# Nanobody design against an Actinomycetes Dabb family protein

Target, a Dabb family protein from Actinomycetes: MLRHIVLVKSDHPEVEKVLNDLPSLIGQVPGLVEVTVAQDHGSMNRGYDRLFILDFDGPDSLAGWDVHPVHTPIRDTLLALAELIVFDIEAGGDLRQSTPGATHGATEV

Starting nanobody, numbered sequentially rather than by an antibody scheme: QVQLQESGGGLVQAGGSLRLSCAASGSAVSDNAVTWYRQAPGKQREWVATMFVAIGPMYASSVEGRFTLSRDNAKNTVYLQMNSLKPEDTAVYYCNLVKNNVHYWGQGTQVTVSS

Co-folded model of the target and the binder:
Amino acid sequence: MLRHIVLVKSDHPEVEKVLNDLPSLIGQVPGLVEVTVAQDHGSMNRGYDRLFILDFDGPDSLAGWDVHPVHTPIRDTLLALAELIVFDIEAGGDLRQSTPGATHGATEV
Amino acid sequence: QVQLQESGGGLVQAGGSLRLSCAASGSAVSDNAVTWYRQAPGKQREWVATMFVAIGPMYASSVEGRFTLSRDNAKNTVYLQMNSLKPEDTAVYYCNLVKNNVHYWGQGTQVTVSS
Repeated sequence: MLRHIVLVKSDHPEVEKVLNDLPSLIGQVPGLVEVTVAQDHGSMNRGYDRLFILDFDGPDSLAGWDVHPVHTPIRDTLLALAELIVFDIEAGGDLRQSTPGATHGATEV
Repeated sequence: QVQLQESGGGLVQAGGSLRLSCAASGSAVSDNAVTWYRQAPGKQREWVATMFVAIGPMYASSVEGRFTLSRDNAKNTVYLQMNSLKPEDTAVYYCNLVKNNVHYWGQGTQVTVSS
């Protein structure tokens, strides 16, 4: 399962409305299995105090999201009104060093 | 608690029109996305259209140009205007509202389009 994680920095009320629309993507975006929208409760977020997570059943579904018609107005609104940091991670992965090809000094976790 | 009631279904000749209503209580349609789905006998439920809060209405390609969403906040109701109806549009139509990541469903309204 792939997690598409977006940290959001914005005070614009329209961004909040977009975030509240995201759970409705379930059932219309193929392979989207879970949506999380959350508020950071910490003080170290540098203004990125909202996040959302789109969980996809595989990489084909994440690629399908990139070209889905509903993605365009969401992306355009967020890019116009917010600063974003985007991660794509494998859900349930661990920090152990993989076999050959692991280059990120993962001698510790 | 959020409750949804669909209405406006019925029997109509091909080429005709119907307007479905999704009346909500326990949550405002101005603050929550409302989605129409439909299910024909023996088929999987399919997405029809969503009235998003921020990004406005979106439609499945099979209905775009024929179906139109609107919202009446005073009546707390989302409408689906269905024009140029085809026999393929025959289904039970369900509305759905999402609040706090929870989906709420109506009981459905039957639309039958005769050829």

All structures and outcomes here are computed predictions, and none has been checked by experiment.

## A to S at position 33, N to A at position 101

In the starting binder, A33 in CDR1 grazes target D21 and S24, while N101 in CDR3 grazes target P23 and V37. The predicted verdict for this mutant is an improved binder, and it becomes the running best.

S33 hydrogen bonds to target D21, and A101 rests against target P23. A hydroxyl suits a carboxylate and a methyl suits a proline ring, so either change could be responsible.

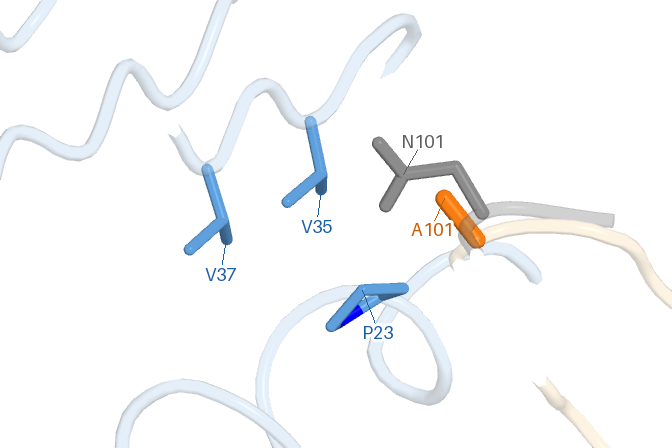
N to A at position 101 near target P23, V35 and V37, with the old side chain gray, the new one orange and target residues blue. Throughout, dashed lines are the polar contacts of just the one model drawn; a bond that most other predictions lack is treated as absent in the text.

## T to S at position 35, A to P at position 54, I to V at position 55

Binder T35 lies at the fringe of target S24 and Q28. In CDR2, A54 touches target K17 and V18 and hydrogen bonds through its backbone to target D21, while I55 touches P73 and I74 on another target helix. Given these changes, the binder is predicted to bind far worse, so they are dropped.

No reliable complex is predicted. Proline lacks a backbone NH to donate to D21, and valine has less reach than isoleucine, but neither effect is isolated.

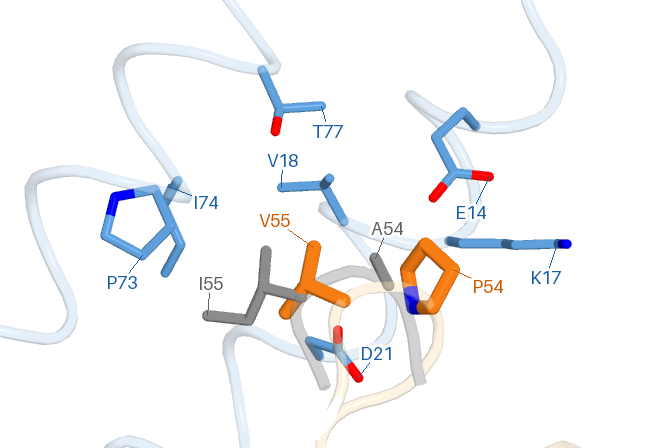
A to P at position 54 and I to V at position 55, overlaid on the earlier pose near target K17, V18, D21, P73 and I74.

## N to H at position 32

Binder N32 in CDR1 has no lasting contact with the target. The verdict is essentially unchanged predicted binding, and the running best stays.

H32 is also out of contact, which probably explains the indifference.

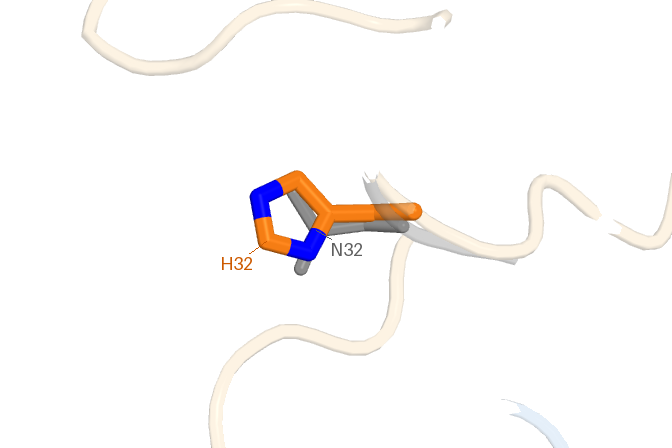
N to H at position 32, with no target residue close enough to draw.

## T to R at position 50, A to R at position 54

Binder T50 in CDR2 hydrogen bonds to target Q28, and A54 sits against target K17, V18 and D21. With both arginines installed, the binder is expected to prove far inferior, and neither is kept.

The model cannot place this mutant with confidence. Long, charged side chains may crowd sites that held small ones, and R54 would bring positive charge close to target K17.

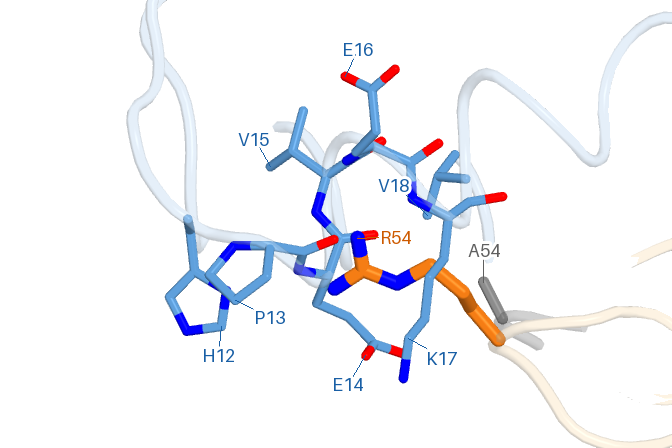
A to R at position 54, overlaid on the earlier pose near target E14, K17 and V18.

## F to L at position 52, I to T at position 55

Binder F52 in CDR2 bridges two target helices, touching D21 and L25 on one and V70 on the other. Binder I55 covers target P73 and I74. The predicted verdict is a severely impaired binder, and the mutant is set aside.

No dependable pose emerges. Both changes shrink hydrophobic side chains and threonine adds polarity, so the pair probably covers this nonpolar patch poorly.

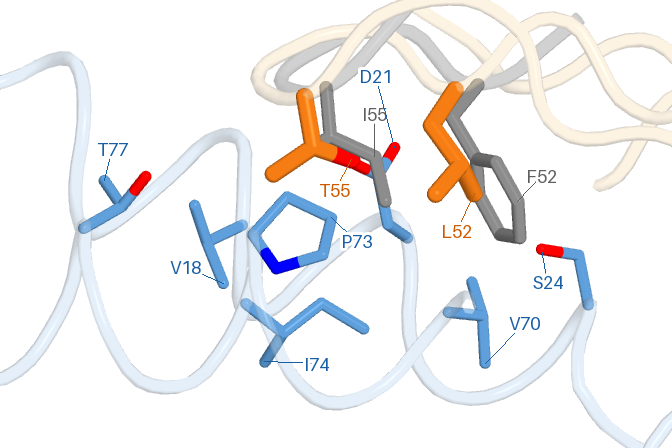
F to L at position 52 and I to T at position 55 near target D21, V70, P73 and I74.

## S to A at position 33, M to F at position 58, N to D at position 100

Binder S33 hydrogen bonds to target D21, M58 in CDR2 touches target P69 and V70, and N100 in CDR3 makes no regular contact. Given these changes, the binder is predicted to bind worse, so the running best stands.

A33 only brushes target D21 and S24, F58 trades target P69 for P73 while keeping V70, and D100 stays clear. Binder H103 also loses target I26. The missing hydrogen bond or the shifted packing could account for the decline.

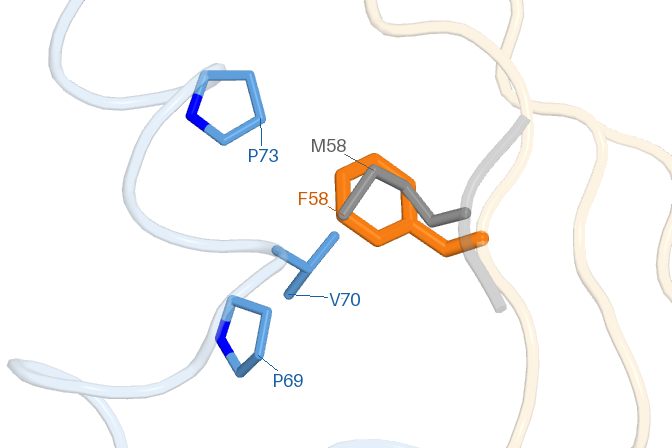
M to F at position 58 beside target P69, V70 and P73.

## F to E at position 52, V to I at position 98

Binder F52 touches target D21, L25 and V70, and V98 in CDR3 lies against target P23 and S24. The verdict is sharply reduced predicted binding, and both changes are discarded.

The binding mode becomes uncertain. Glutamate would put a negative charge beside D21 and among nonpolar residues, though the larger side chain at 98 may do harm too.

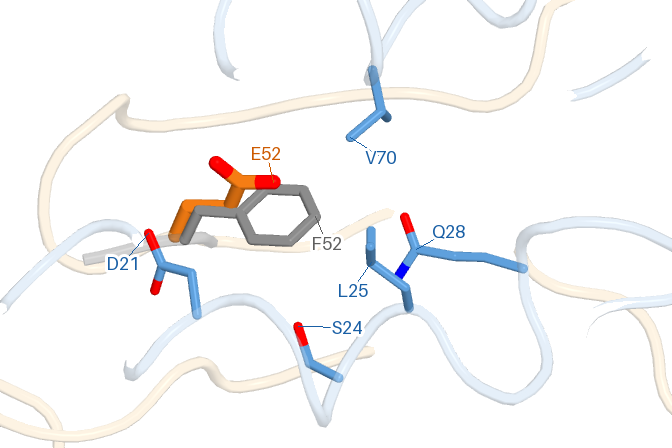
F to E at position 52, overlaid on the earlier pose near target D21, L25 and V70.

## S to P at position 33, V to A at position 98

Binder S33 hydrogen bonds to target D21, and V98 touches target P23 and S24. With these changes installed, the binder is expected to prove about equivalent, and the running best is retained.

P33 lies against target N20, D21 and S24, while A98 only skims P23 and S24. Binder F52 gains target Q28, but binder Y37 and H103 lose target G27 and I26, respectively. New packing may offset the losses, and the hydrogen bond from position 33 appears dispensable.

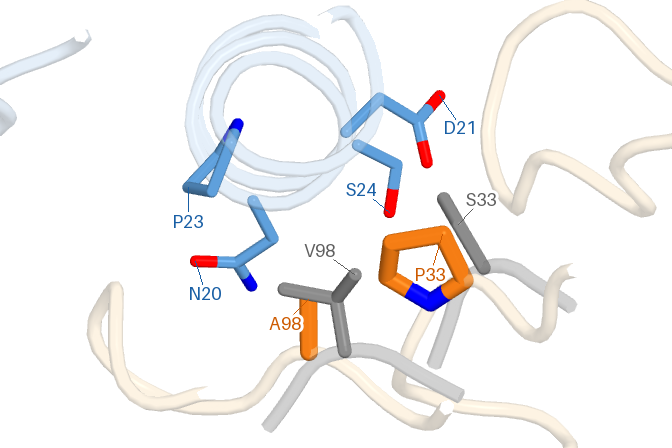
S to P at position 33 and V to A at position 98 near target N20, D21, P23 and S24.

## M to Y at position 58

Binder M58 rests on target P69 and V70. The predicted verdict for this mutant is an impaired binder, so methionine stays.

Y58 touches target V70 and P73 and gives up P69, as phenylalanine did. In this version of the binder, a rigid ring may settle against the helix less well than flexible methionine.

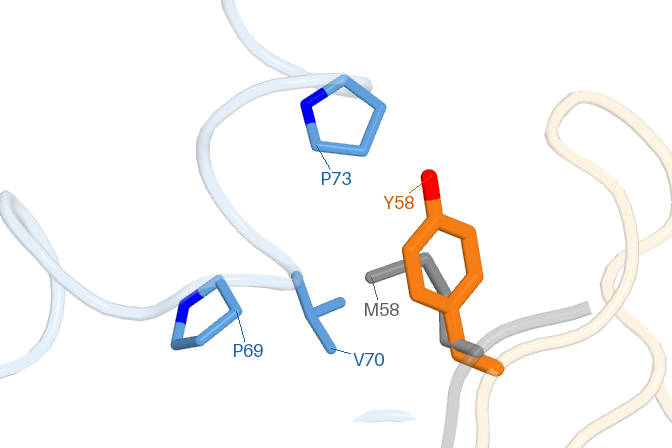
M to Y at position 58 beside target P69, V70 and P73.

## V to I at position 98

Binder V98 sits against target P23 and S24. Given isoleucine here, the binder is expected to bind far worse, and valine is kept.

One added methylene is enough to leave the model without a trustworthy complex. Since alanine was tolerated alongside P33, the site probably has a tight size limit. This change could also explain the earlier result with E52 by itself.

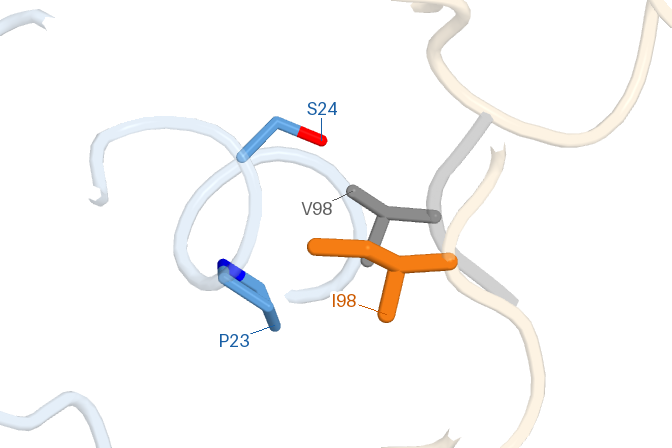
V to I at position 98 beside target P23 and S24.

## A to Q at position 54, I to V at position 55

Binder A54 touches target K17 and V18 and bonds through its backbone to D21, while I55 touches target P73 and I74. The verdict is greatly reduced predicted binding, and the mutant is dropped.

No convincing pose is found. Glutamine retains the backbone NH, so its bulk may be the problem. Alternatively, the shorter V55, shared with the earlier P54 mutant, may be at fault in both.

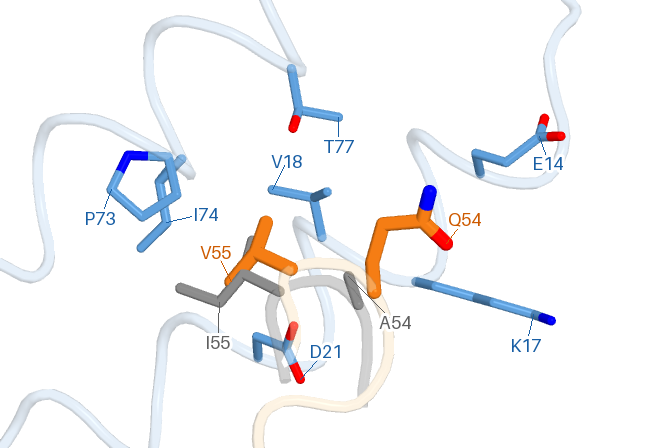
A to Q at position 54 and I to V at position 55, overlaid on the earlier pose near target K17, V18, P73 and I74.

## N to H at position 32, P to T at position 57, N to D at position 100

Binder N32, P57 in CDR2 and N100 all lack persistent target contacts. With these changes installed, the binder is expected to prove superior, and it becomes the running best.

The new residues also stay off the target, so the effect looks indirect. Binder F52 gains target S24, and I55 now touches target D21 and hydrogen bonds to it through the backbone, although binder H103 loses target I26. Removing proline might let CDR2 settle closer, but only H32 has been tried alone, with no clear effect.

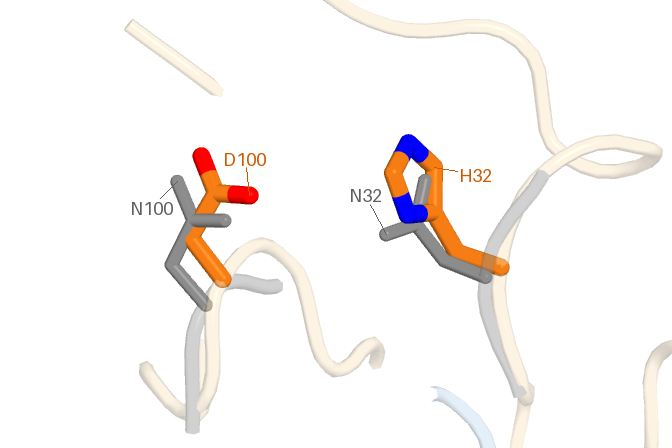
N to H at position 32 and N to D at position 100, with no target residue close enough to draw.

## F to I at position 52, I to H at position 55, A to V at position 101

Binder F52 now touches target D21, S24, L25 and V70. Binder I55 engages target D21, P73 and I74, and A101 meets target P23. The predicted verdict is a badly impaired binder, and none of the changes is carried forward.

The complex cannot be modelled reliably. Isoleucine lacks the broad face of phenylalanine, and histidine brings a polar ring to a nonpolar patch. The part played by V101 is unknown.

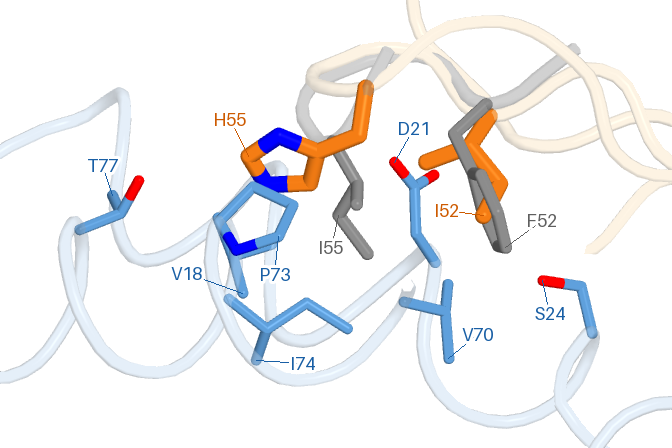
F to I at position 52 and I to H at position 55 near target D21, V70, P73 and I74.

## F to M at position 52, A to I at position 101

Binder F52 spans target D21, S24, L25 and V70, and A101 touches target P23. Given these changes, the binder is predicted to bind far worse, so the running best holds.

M52 keeps target D21 and V70 but misses S24 and L25, while I101 still meets P23. Binder T50 gains packing against target Q28, but binder V53 loses target K17 and binder M58 loses target P73. A slender chain probably fills the ring's space poorly, although I101 may contribute.

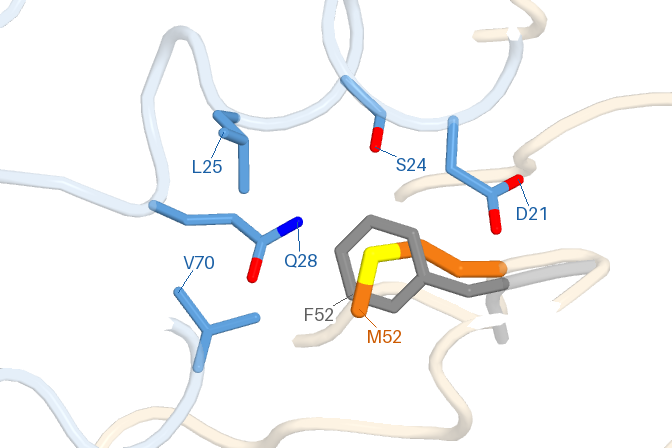
F to M at position 52 among target D21, S24, L25, Q28 and V70.

## A to R at position 54, I to Y at position 55, V to Q at position 98

Binder A54 contacts target K17, V18 and D21, I55 contacts target D21, P73 and I74, and V98 contacts target P23 and S24. The verdict is much weaker predicted binding, and the mutant is not kept.

The model settles on no credible pose. Each change puts a larger, more polar side chain into the interface, so crowding at any of these sites is plausible.

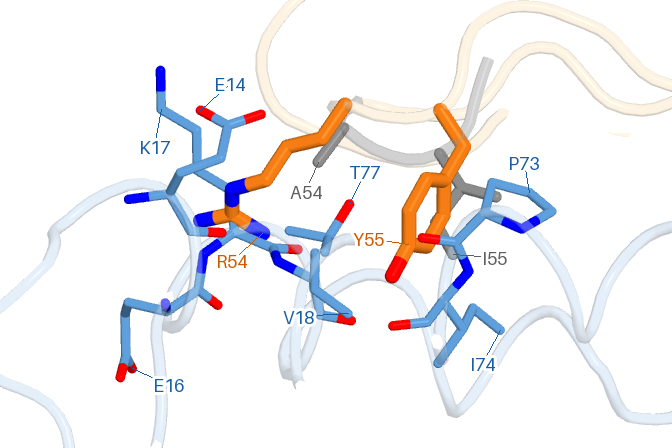
A to R at position 54 and I to Y at position 55, overlaid on the earlier pose near target K17, V18, P73 and I74.

## F to G at position 52, I to P at position 55

Binder F52 and I55 together cover target D21, S24, L25, V70, P73 and I74. With these changes installed, the binder is expected to prove far inferior, and both are rejected.

Its placement on the target is unresolved. Glycine removes the ring and proline removes the NH available to D21, so packing and hydrogen bonding probably both suffer.

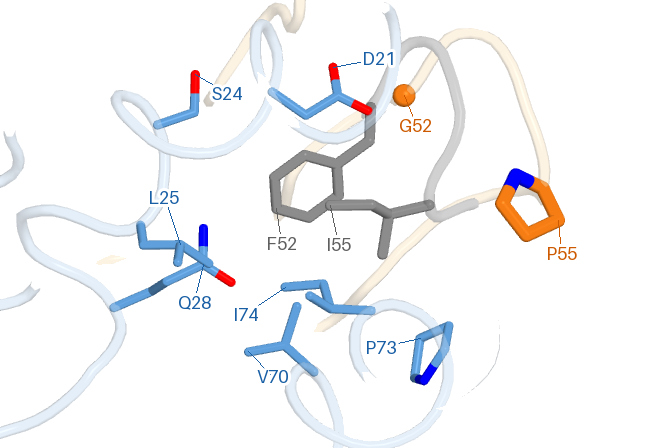
F to G at position 52 and I to P at position 55, overlaid on the earlier pose near target D21, L25, V70 and I74.

## M to Y at position 58, with H32, T57 and D100 present

In the running best, binder M58 touches target V70 and P73. The predicted verdict for this mutant is a greatly improved binder, and it becomes the running best.

Y58 touches only target V70. Binder H103 gains target P23, while binder S33 loses its bond to target D21 and binder V98 loses target S24. These contacts do not explain the size of the gain. The same change was unfavorable earlier, so context matters, perhaps because T57 in place of proline lets the neighboring ring sit differently.

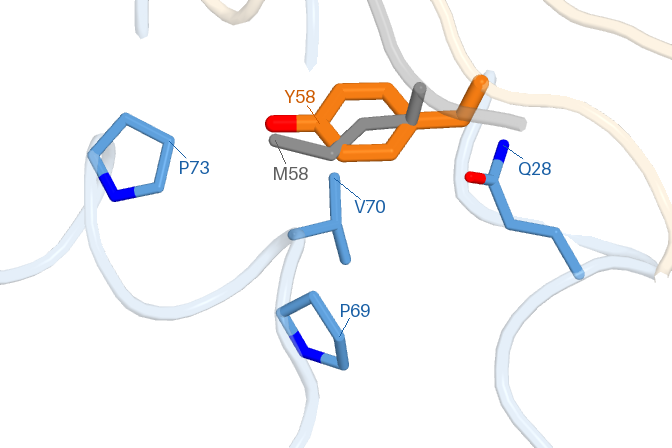
M to Y at position 58 near target Q28, P69, V70 and P73.

## Y to I at position 58

Binder Y58 rests against target V70. Given isoleucine here, the binder is expected to bind far worse, so tyrosine stays.

I58 reaches target P69, V70 and P73. Binder S33 switches its hydrogen bond from target S24 to D21, binder T35 bonds to target Q28, and binder Y37 gains target G27. Meanwhile, binder W47 loses target G27 and binder F52 loses target S24. The binder may have shifted into a less favorable seat, and touching more residues does not compensate.

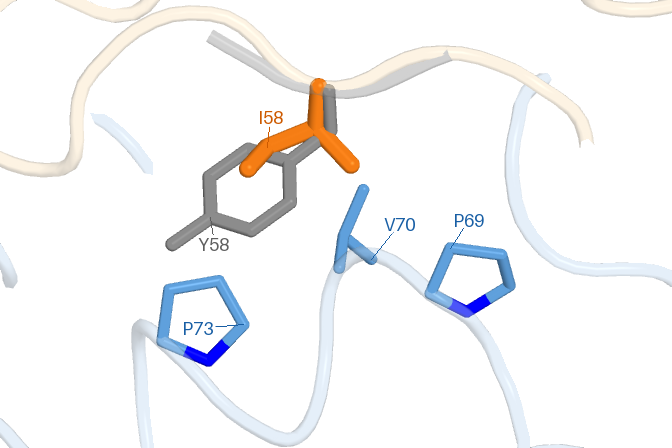
Y to I at position 58 near target P69, V70 and P73, with the old binder overlaid on the new pose.

## The best design

Overall best sequence: QVQLQESGGGLVQAGGSLRLSCAASGSAVSDHSVTWYRQAPGKQREWVATMFVAIGTYYASSVEGRFTLSRDNAKNTVYLQMNSLKPEDTAVYYCNLVKDAVHYWGQGTQVTVSS

This design carries H32, S33, T57, Y58, D100 and A101. It is predicted to bind far better than the starting nanobody, with a confidently modelled interface.

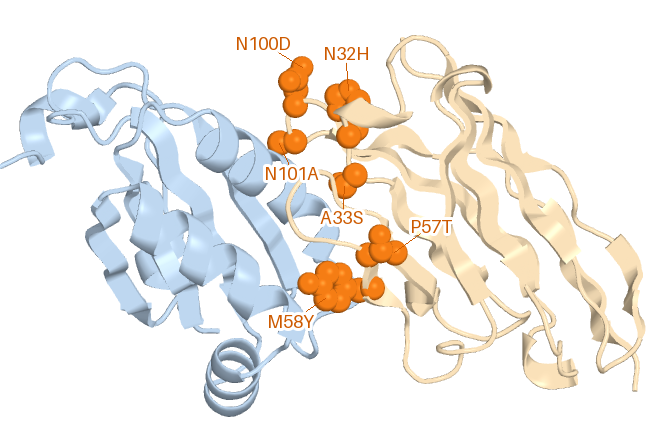
The whole final complex, with the target pale blue, the binder pale orange and side chains that differ from the start as orange spheres.

## What this target wants from a binder

The predictions favor an interface built on CDR2. Binder F52 supplies an aromatic ring between target L25 and V70, A54 a small side chain beside target K17 and V18, and I55 a branched hydrophobe against target P73 and I74. The backbone at binder positions 53 to 55 hydrogen bonds to target D21. Every mutant altering 52, 54 or 55 is predicted to be far worse, though each carries more than one change.

Around this core, binder T50 hydrogen bonds to target Q28, framework Y37 bonds to the backbone of target I26, and framework W47 covers target G27 and Q28. Serine at binder position 33 offers a hydrogen bond to target S24 or D21. Near target P23, the predictions favor compact side chains at binder positions 98 and 101. At position 58 they favor tyrosine against target V70, but only once H32, T57 and D100 are present.

The predictions argue against proline or bulky, charged residues in the CDR2 core, against losing the ring at 52, and against enlarging V98. They also suggest that residues outside the interface can alter which side chain works best within it.